# Side-chain preferences of a minibinder for a Parcubacteria protein

The surface covered by the binder spanned two helical segments of the target, an N-terminal domain-containing protein from the Parcubacteria group, together with neighboring strands and loops. The 86-residue minibinder lay against it through its first and third helices.

Target sequence: MKQVKEVLVSPYRGSETTYEMVKEQIEARWGEECAEEFDPHTDAMPFSSWLAQGYVVKKGQKALKSVTFVEVKDENDKVVKKIRQTVNLFHKRQVEKMT

Starting binder sequence: SIEFELILREAIAGVNRFINLILQYATPAEKKELLGRAEALIAKFDDLLERAKIGVSGEFEREFRAATKEYYQLYKDVLATAEKNQ

Co-folded model of the target and the binder:
């Protein structure tokens, strides 16, 4: 059963393809060691997810780019198309604790 | 600033998710208080979003930080309300 906390603010969880997309950006910015240590469940997430955990993005930080697919459904809950949307993530190096 | 615009749109989306859970789980008395806070917070983020399009200042940054603290507090209160009432 999905917890209410996850409904309010779910961490981004990409596919294998979007994981590699994000990892390549991490490597380009912070080097191979940082990219190899990258944990997609804890290390990069949307701003609202960081806020829910008591963190804010530091001044001047640029987002990491990923994608998600949003399903469009008809009145019978059937998927009629998928829309590709850009997801903006921030790495744990880019955030700081509130206060 | 484009990054502040992205961040503020995400924050607004987050508050809208709080509103959905308030409507679903809160008692009438809780709805009155929590929706009031959520609507005020959206208005603050909307104002910051429009200001971010023309420039960021020290006053902007202070107000942004204050709004993010309100976000975090509202998140905790909505979560507690939903868990209590579900």

One target helix presented Val4, Lys5, Val7 and Leu8, and the other Phe47, Ser48, Leu51 and Ala52. Binding was never measured, and every structure and outcome described here was computed. Each step introduced one or more substitutions into the baseline, the best binder design up to that point, and was compared with it.

## The surface around target Phe47 and Leu51

The first step combined Phe18Leu and Phe64Ser. Binder Phe18, on the first helix, had rested against target Leu8, and binder Phe64, on the third, against target Phe47. The pair was strongly disfavored by the calculation and was discarded. The variant could not be placed reliably on the target. Removing both aromatic rings probably cost nonpolar packing, although their separate effects were unknown.

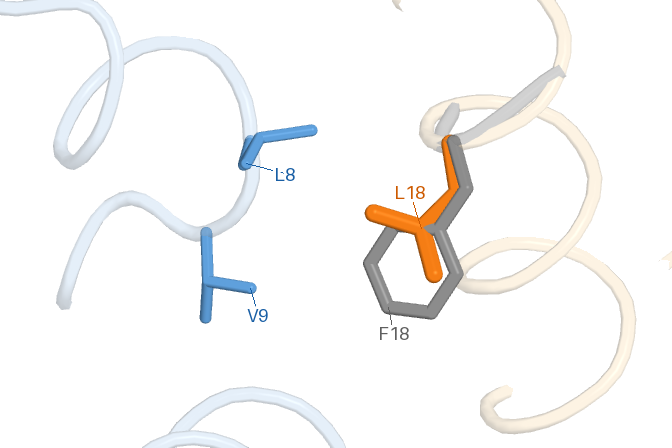
Phe18Leu is overlaid on the baseline pose, with the old side chain in gray, the new one in orange, and target Leu8 and Val9 in blue. Throughout, dashed lines are the polar contacts of just the one model drawn; a bond that most other predictions lack is treated as absent in the text.

Glu10Trp replaced a first-helix glutamate that had lain against target Phe47 and Ser48 and hydrogen-bonded to the serine. It came out far behind in the prediction. Again no dependable pose emerged, but a bulky indole plausibly could neither fit this site nor replace the carboxylate as a hydrogen-bond acceptor.

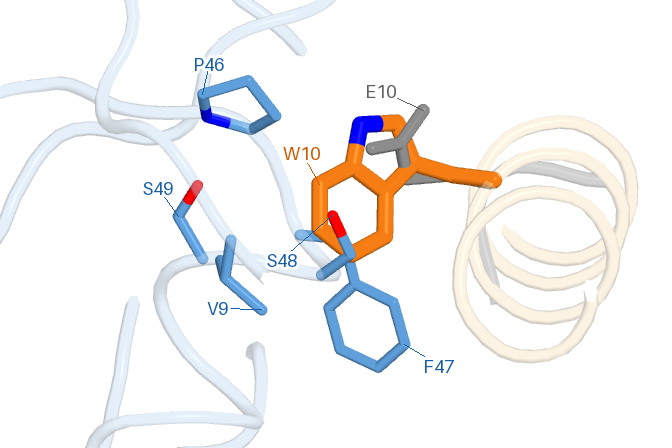
Glu10Trp is overlaid on the baseline pose beside target Pro46, Phe47 and Ser48.

The next step made Arg65His, Lys69Ile and Tyr71Phe on the third helix. The arginine had formed a salt bridge with target Glu96, the lysine had touched target Met98, and the tyrosine had met target Leu51. The combination was predicted to be helpful and became the baseline. Binder Phe71 reached target Ser48 and Ala52 as well as Leu51, while His65 and Ile69 only grazed target Thr99 and Met98, respectively. Binder Glu3 lost its hydrogen bond to the backbone of target Ala63. Broader packing by the ring may have outweighed the losses, but no substitution could be credited individually.

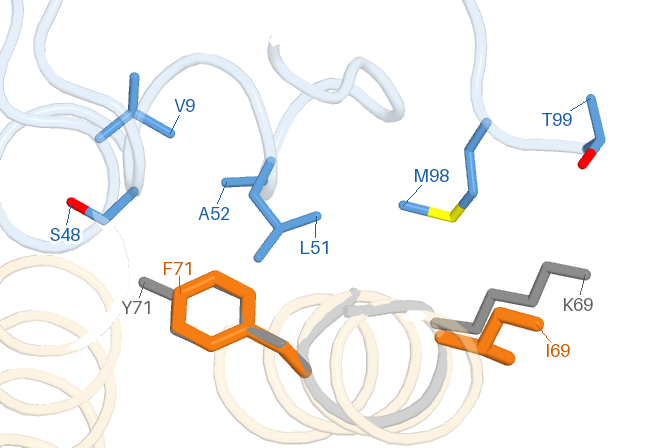
Tyr71Phe and Lys69Ile are shown with target Ser48, Leu51, Ala52 and Met98.

Ile7Met altered a first-helix residue seated against target Phe47, Val57 and Phe90. The calculation strongly favored it, and it was carried forward. Methionine touched the same partners, while binder Glu3 regained its bond to target Ala63 and binder Phe71 left target Ala52. The contacts alone did not explain so large a gain. A longer, flexible, unbranched chain may have fitted this hydrophobic patch more closely.

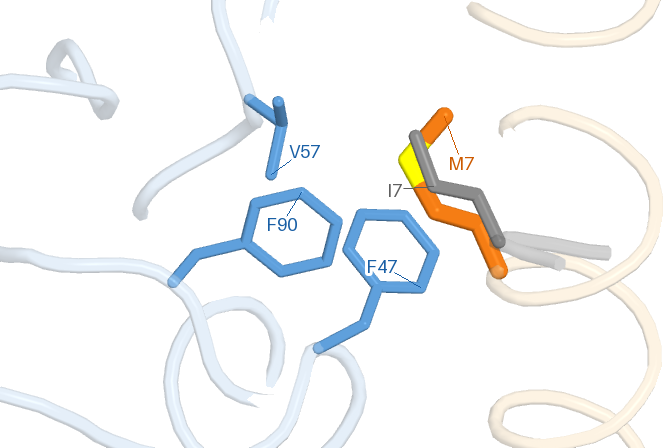
Ile7Met is shown among target Phe47, Val57 and Phe90.

Thr68Leu enlarged a third-helix residue that had contacted target Leu51. It was predicted to be very harmful and was not kept. The leucine added contacts with target Phe47 and Val56, but binder Ala11 and Phe64 both lost that phenylalanine, and binder Glu10 lost target Pro46. The larger side chain seemed to gain its packing by displacing its neighbors.

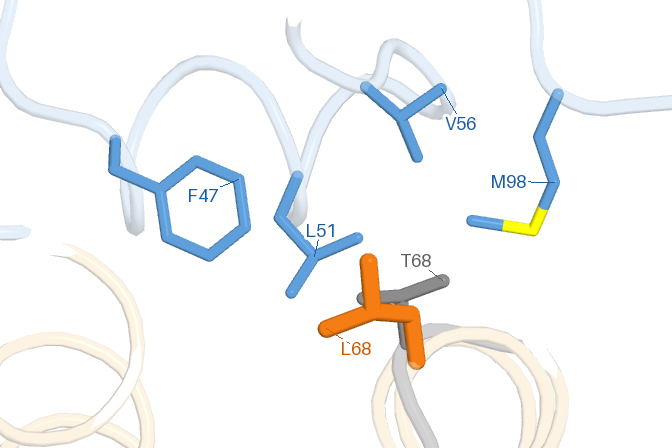
Thr68Leu is shown with target Phe47, Leu51 and Val56.

## The span from target Leu8 across Ser48 to Met98

Ile69Leu, Tyr75Asp and Glu83Tyr were introduced together on the third helix. The isoleucine had brushed target Met98 and Thr99, the tyrosine had lain against target Leu8 and Ala52, and the glutamate had lacked a consistent partner. The variant came out about level in the prediction, so the baseline stood. Binder Asp75 kept only target Ala52, Leu69 settled against target Met98, and binder Tyr83 made no lasting contact. Either the ring at position 75 was dispensable or its loss was offset by the other changes.

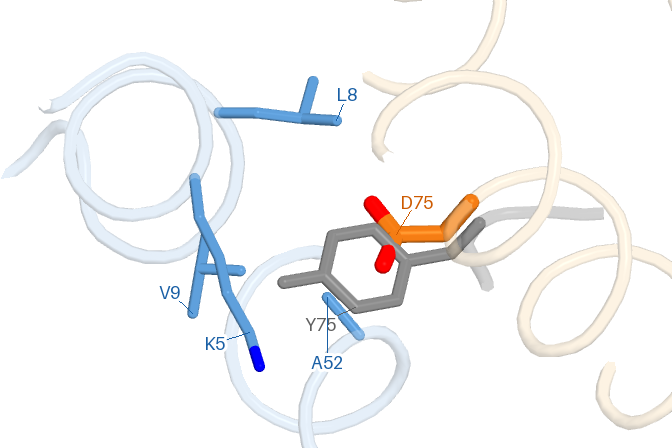
Tyr75Asp is shown with target Leu8, Val9 and Ala52.

Another step joined Glu10Asp, Ile69Lys and Thr81Val. The glutamate had run along target Pro46, Phe47 and Ser48, bonding to the serine. The isoleucine had lightly touched target Met98 and Thr99, and the threonine had made no regular contact. The set was predicted to be harmless but offered no advantage and was not adopted. Binder Asp10 hydrogen-bonded to both the side chain and backbone of target Ser48, while Lys69 lay against target Met98 and bonded to the backbone of target Thr99. The shorter acid apparently preserved the polar interaction that tryptophan could not supply.

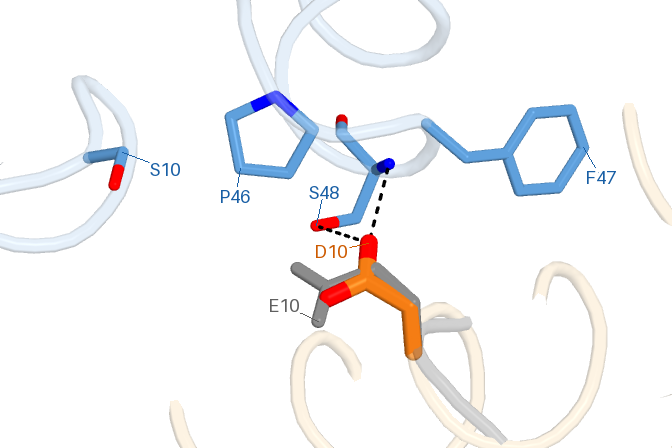
Glu10Asp is shown beside target Pro46, Phe47 and Ser48.

Leu21Ala shortened a first-helix residue that had covered target Val7 and Leu8, and the accompanying Phe71Tyr restored the hydroxyl to a ring touching target Ser48 and Leu51. This pair came out ahead in the prediction and became the baseline. Binder Ala21 scarcely reached target Leu8, and Tyr71 retained only target Leu51. Elsewhere, however, binder Arg17, Tyr72 and Gln86 gained contacts with target Val9, Gln53 and Val4, respectively. The smaller residue may have let the binder settle differently. Because opposite exchanges at position 71 had each been part of a favored step, neither ring could be called superior.

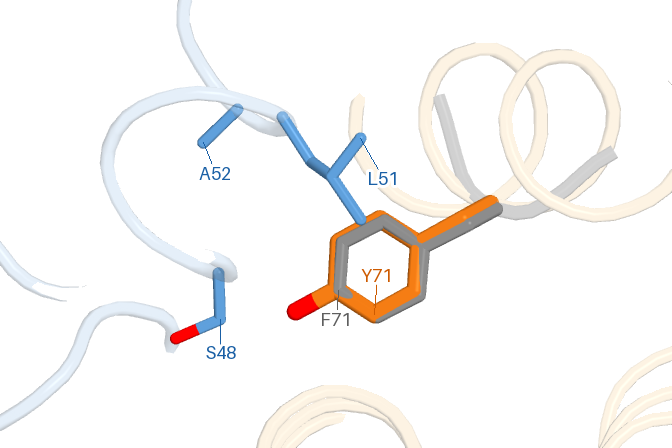
Phe71Tyr is shown with target Ser48, Leu51 and Ala52.

Ile69Arg was then paired with Tyr72Phe. The isoleucine had grazed target Met98, while the tyrosine had spread from the third helix over target Ala52, Gln53, Gly54 and Met98. The calculation neither favored nor disfavored the pair, and the baseline was retained. Phenylalanine kept the same partners, and arginine only brushed target Met98 and Thr99. This suggested that the hydroxyl at binder position 72 contributed little.

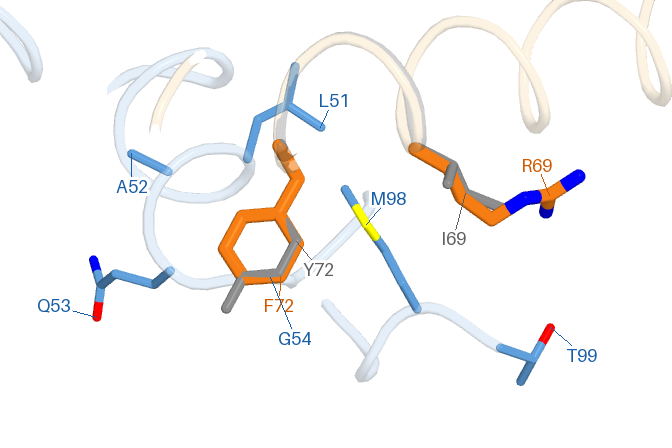
Tyr72Phe and Ile69Arg are shown with target Ala52, Gln53, Gly54 and Met98.

Glu10Asp was also tested alone, shortening the acid that adjoined target Pro46 and Phe47 and bonded to target Ser48. It was predicted to be neutral, and glutamate stayed. Aspartate bonded to the backbones of target Phe47 and Ser48 and to the serine side chain, although binder Arg17 lost its bond to the backbone of target Val9. Backbone amides near the start of a helix often welcome a carboxylate, which could explain why either acid served.

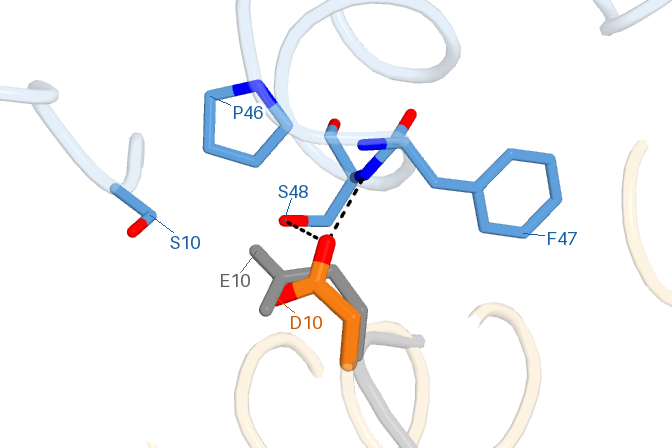
Glu10Asp is shown with target Ser10, Pro46, Phe47 and Ser48.

## The N-terminal helix of the target and the flanking loops

Ala11Leu, Tyr75Met and Val78Lys changed both contacting helices at once. The alanine had just reached target Phe47, the tyrosine had spanned target Leu8 and Ala52, and the valine had rested on that same leucine. The variant was strongly disfavored by the calculation and was set aside. Binder Leu11 met target Phe47 and Leu51, Met75 kept only target Leu8, and Lys78 merely grazed target Val4. Binder Glu10 and Arg17 lost their respective hydrogen bonds to target Ser48 and Val9. Crowding at position 11 and a charge beside a nonpolar patch were both plausible causes, but they could not be separated.

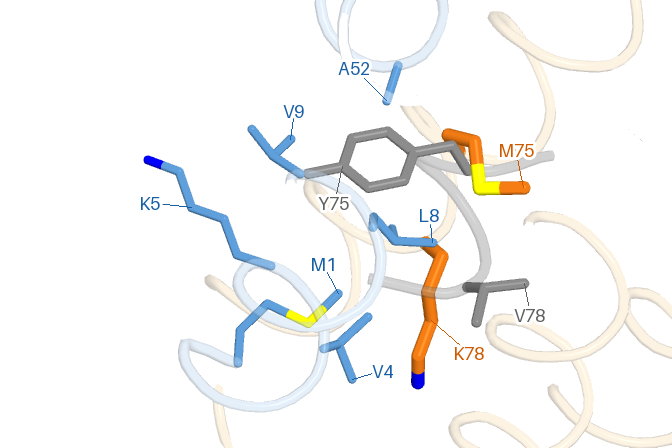
Tyr75Met and Val78Lys are shown with target Val4, Leu8 and Ala52.

Arg17Ile and Leu79Glu followed. The first-helix arginine had extended along target Leu8, Val9 and Ser10, hydrogen-bonding to the valine backbone and to target Ser48. The third-helix leucine had covered target Val4, Lys5 and Leu8. The pair came out behind in the prediction. Each new residue touched only target Leu8, and binder Glu3 lost its bond to target Ala63. Isoleucine cannot make the side-chain hydrogen bonds of arginine, and glutamate offers less nonpolar surface than leucine, so either change may have contributed.

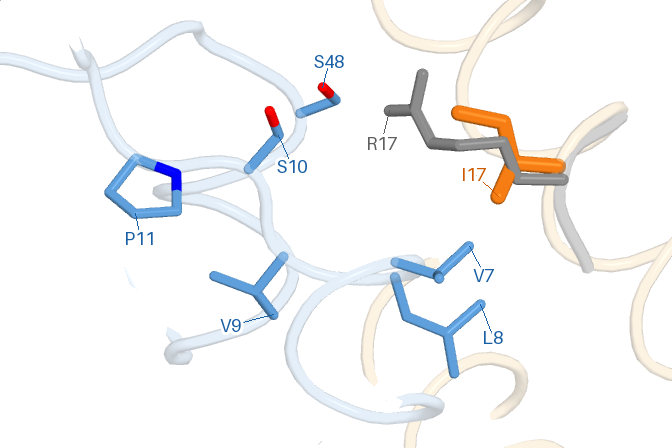
Arg17Ile is shown with target Leu8, Val9, Ser10 and Ser48.

The next step comprised Glu3Asp, Ala21Ser and Ile69Leu. Near the start of the first helix, the glutamate had lain against target Lys62 and bonded to the backbone of target Ala63. The alanine and isoleucine had made glancing contact with target Leu8 and Met98, respectively. The set was predicted to be harmful and was dropped. Aspartate kept the lysine contact but lost the hydrogen bond, serine brushed target Val4 and Leu8, and leucine rested on target Met98. Binder Arg17 also lost packing against target Val9 and Ser10. Since Ile69Leu had appeared in a neutral step, the shortened acid or the polar serine seemed the likelier cause.

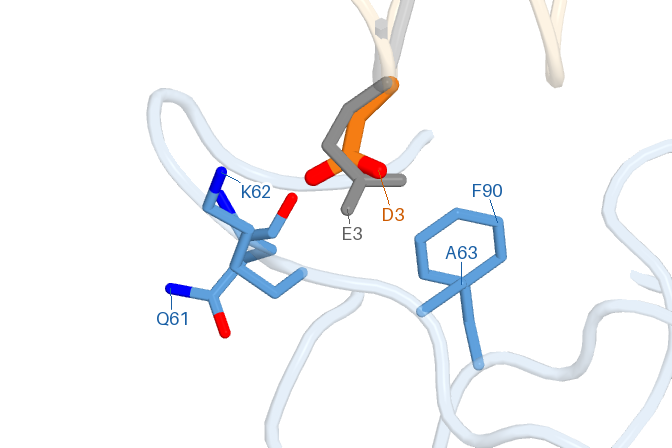
Glu3Asp is shown with target Gln61, Lys62 and Ala63.

Arg17Val and Leu79Trp again replaced the arginine linking target Val9 and Ser48 and the leucine covering target Val4, Lys5 and Leu8. The calculation disfavored this pair, leaving the baseline in place. Tryptophan preserved all the partners of the leucine, whereas valine reached only target Leu8. Loss of the arginine's hydrogen bonds was therefore the simpler explanation, though a cost from the bulk of tryptophan was not excluded.

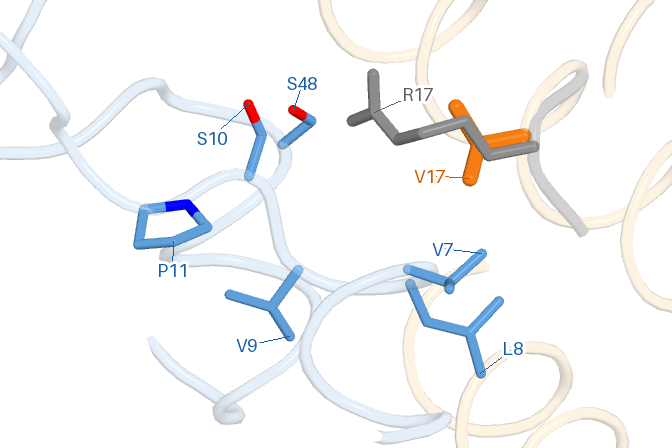
Arg17Val is shown beside target Leu8, Val9, Ser10 and Ser48.

## The sites around target Gly54, Val9 and Phe90

Met7Ile, Tyr72Asn and Val78Met were made together. The methionine had sat against target Phe47, Val57 and Phe90, the tyrosine over target Ala52 to Gly54 and Met98, and the valine on target Leu8. In the prediction this variant fell far behind the baseline. Binder positions 7 and 78 kept their partners. Asparagine still touched target Met98 but traded the remaining ring contacts for hydrogen bonds to the backbones of target Leu51 and Ala52. Reversing the strongly favored Ile7Met probably accounted for part of the decline, and removal of the ring may have added to it.

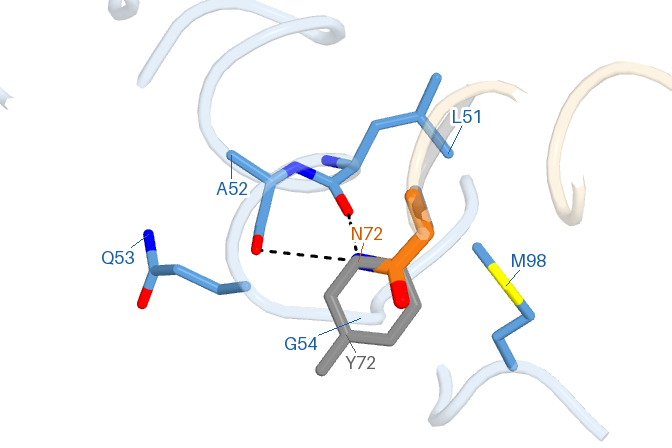
Tyr72Asn is shown with target Leu51, Ala52, Gln53, Gly54 and Met98.

Arg17Met changed only the arginine that ran along target Leu8 to Ser10 and bonded to target Val9 and Ser48. It was predicted to be harmful, and arginine was retained. Methionine touched target Leu8 alone, while binder Glu10 exchanged its packing against target Phe47 and Ser48 for backbone hydrogen bonds. With the position isolated, even a long, flexible nonpolar chain fell short. Together with the isoleucine and valine variants, this implied a need for the reach and hydrogen-bond donors of arginine.

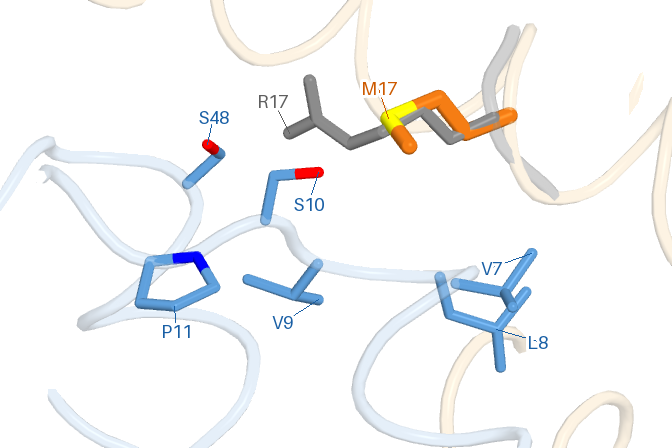
Arg17Met is shown with target Leu8, Val9, Ser10 and Ser48.

Met7Leu was combined with Tyr72Phe, altering the residue against target Phe47, Val57 and Phe90 and the ring over target Ala52 to Gly54 and Met98. The pair was disfavored by the calculation and was not adopted. Both positions kept their partners, but binder Glu3 lost target Lys62 and Ala63, and the backbone bond made by binder Arg17 moved from target Val9 to Leu8. Tyr72Phe had been tolerated in another pairing, which pointed toward leucine as the cause. Like isoleucine, its branched chain may have seated the first helix less well than methionine did.

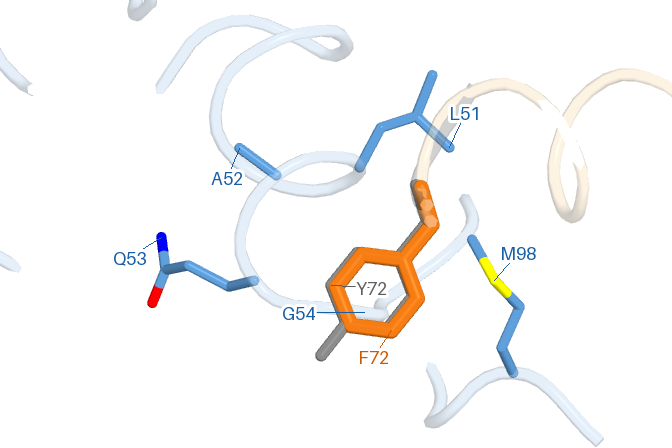
Tyr72Phe is shown beside target Ala52, Gln53, Gly54 and Met98.

## The interface as a whole

The best design overall was the baseline established by Leu21Ala and Phe71Tyr, which came out far ahead of the starting binder and had a confidently predicted interface. It differed from the start by Ile7Met, Leu21Ala, Arg65His and Lys69Ile, position 71 having returned to tyrosine.

Final binder sequence: SIEFELMLREAIAGVNRFINAILQYATPAEKKELLGRAEALIAKFDDLLERAKIGVSGEFEREFHAATIEYYQLYKDVLATAEKNQ

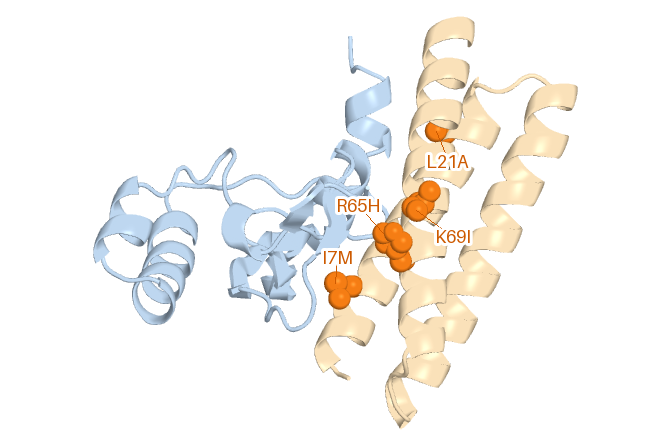
The final complex is shown with the target in pale blue, the binder in pale orange, and the side chains that differ from the start as orange spheres.

The clearest preferences lay on the binder's first helix. The predictions favored methionine at position 7 against target Phe47, Val57 and Phe90, either acidic residue at position 10 beside target Ser48, and arginine at position 17 linking that serine to the backbone of target Val9. Less directly, they supported glutamate at position 3, long enough to reach target Ala63, and alanine at position 21.

Around these, the favored designs kept binder Phe18, Val78 and Leu79 on target Leu8, binder Phe64 on target Phe47, and a compact threonine at position 68 beside target Leu51. Of these, only the threonine was tested alone. Positions 71 and 72 accepted either tyrosine or phenylalanine, position 69 tolerated varied chemistry, and the contribution of binder His65 was never isolated.

The predictions argued against added bulk at binder positions 10 and 68, branched replacements at 7 and nonpolar residues at 17. On the weaker evidence of combined substitutions, they also argued against enlarging position 11, removing the rings at 18, 64 or 72, and placing charges at 78 or 79. Overall, they favored side chains that filled the target's nonpolar patches while leaving the neighboring hydrogen bonds in place.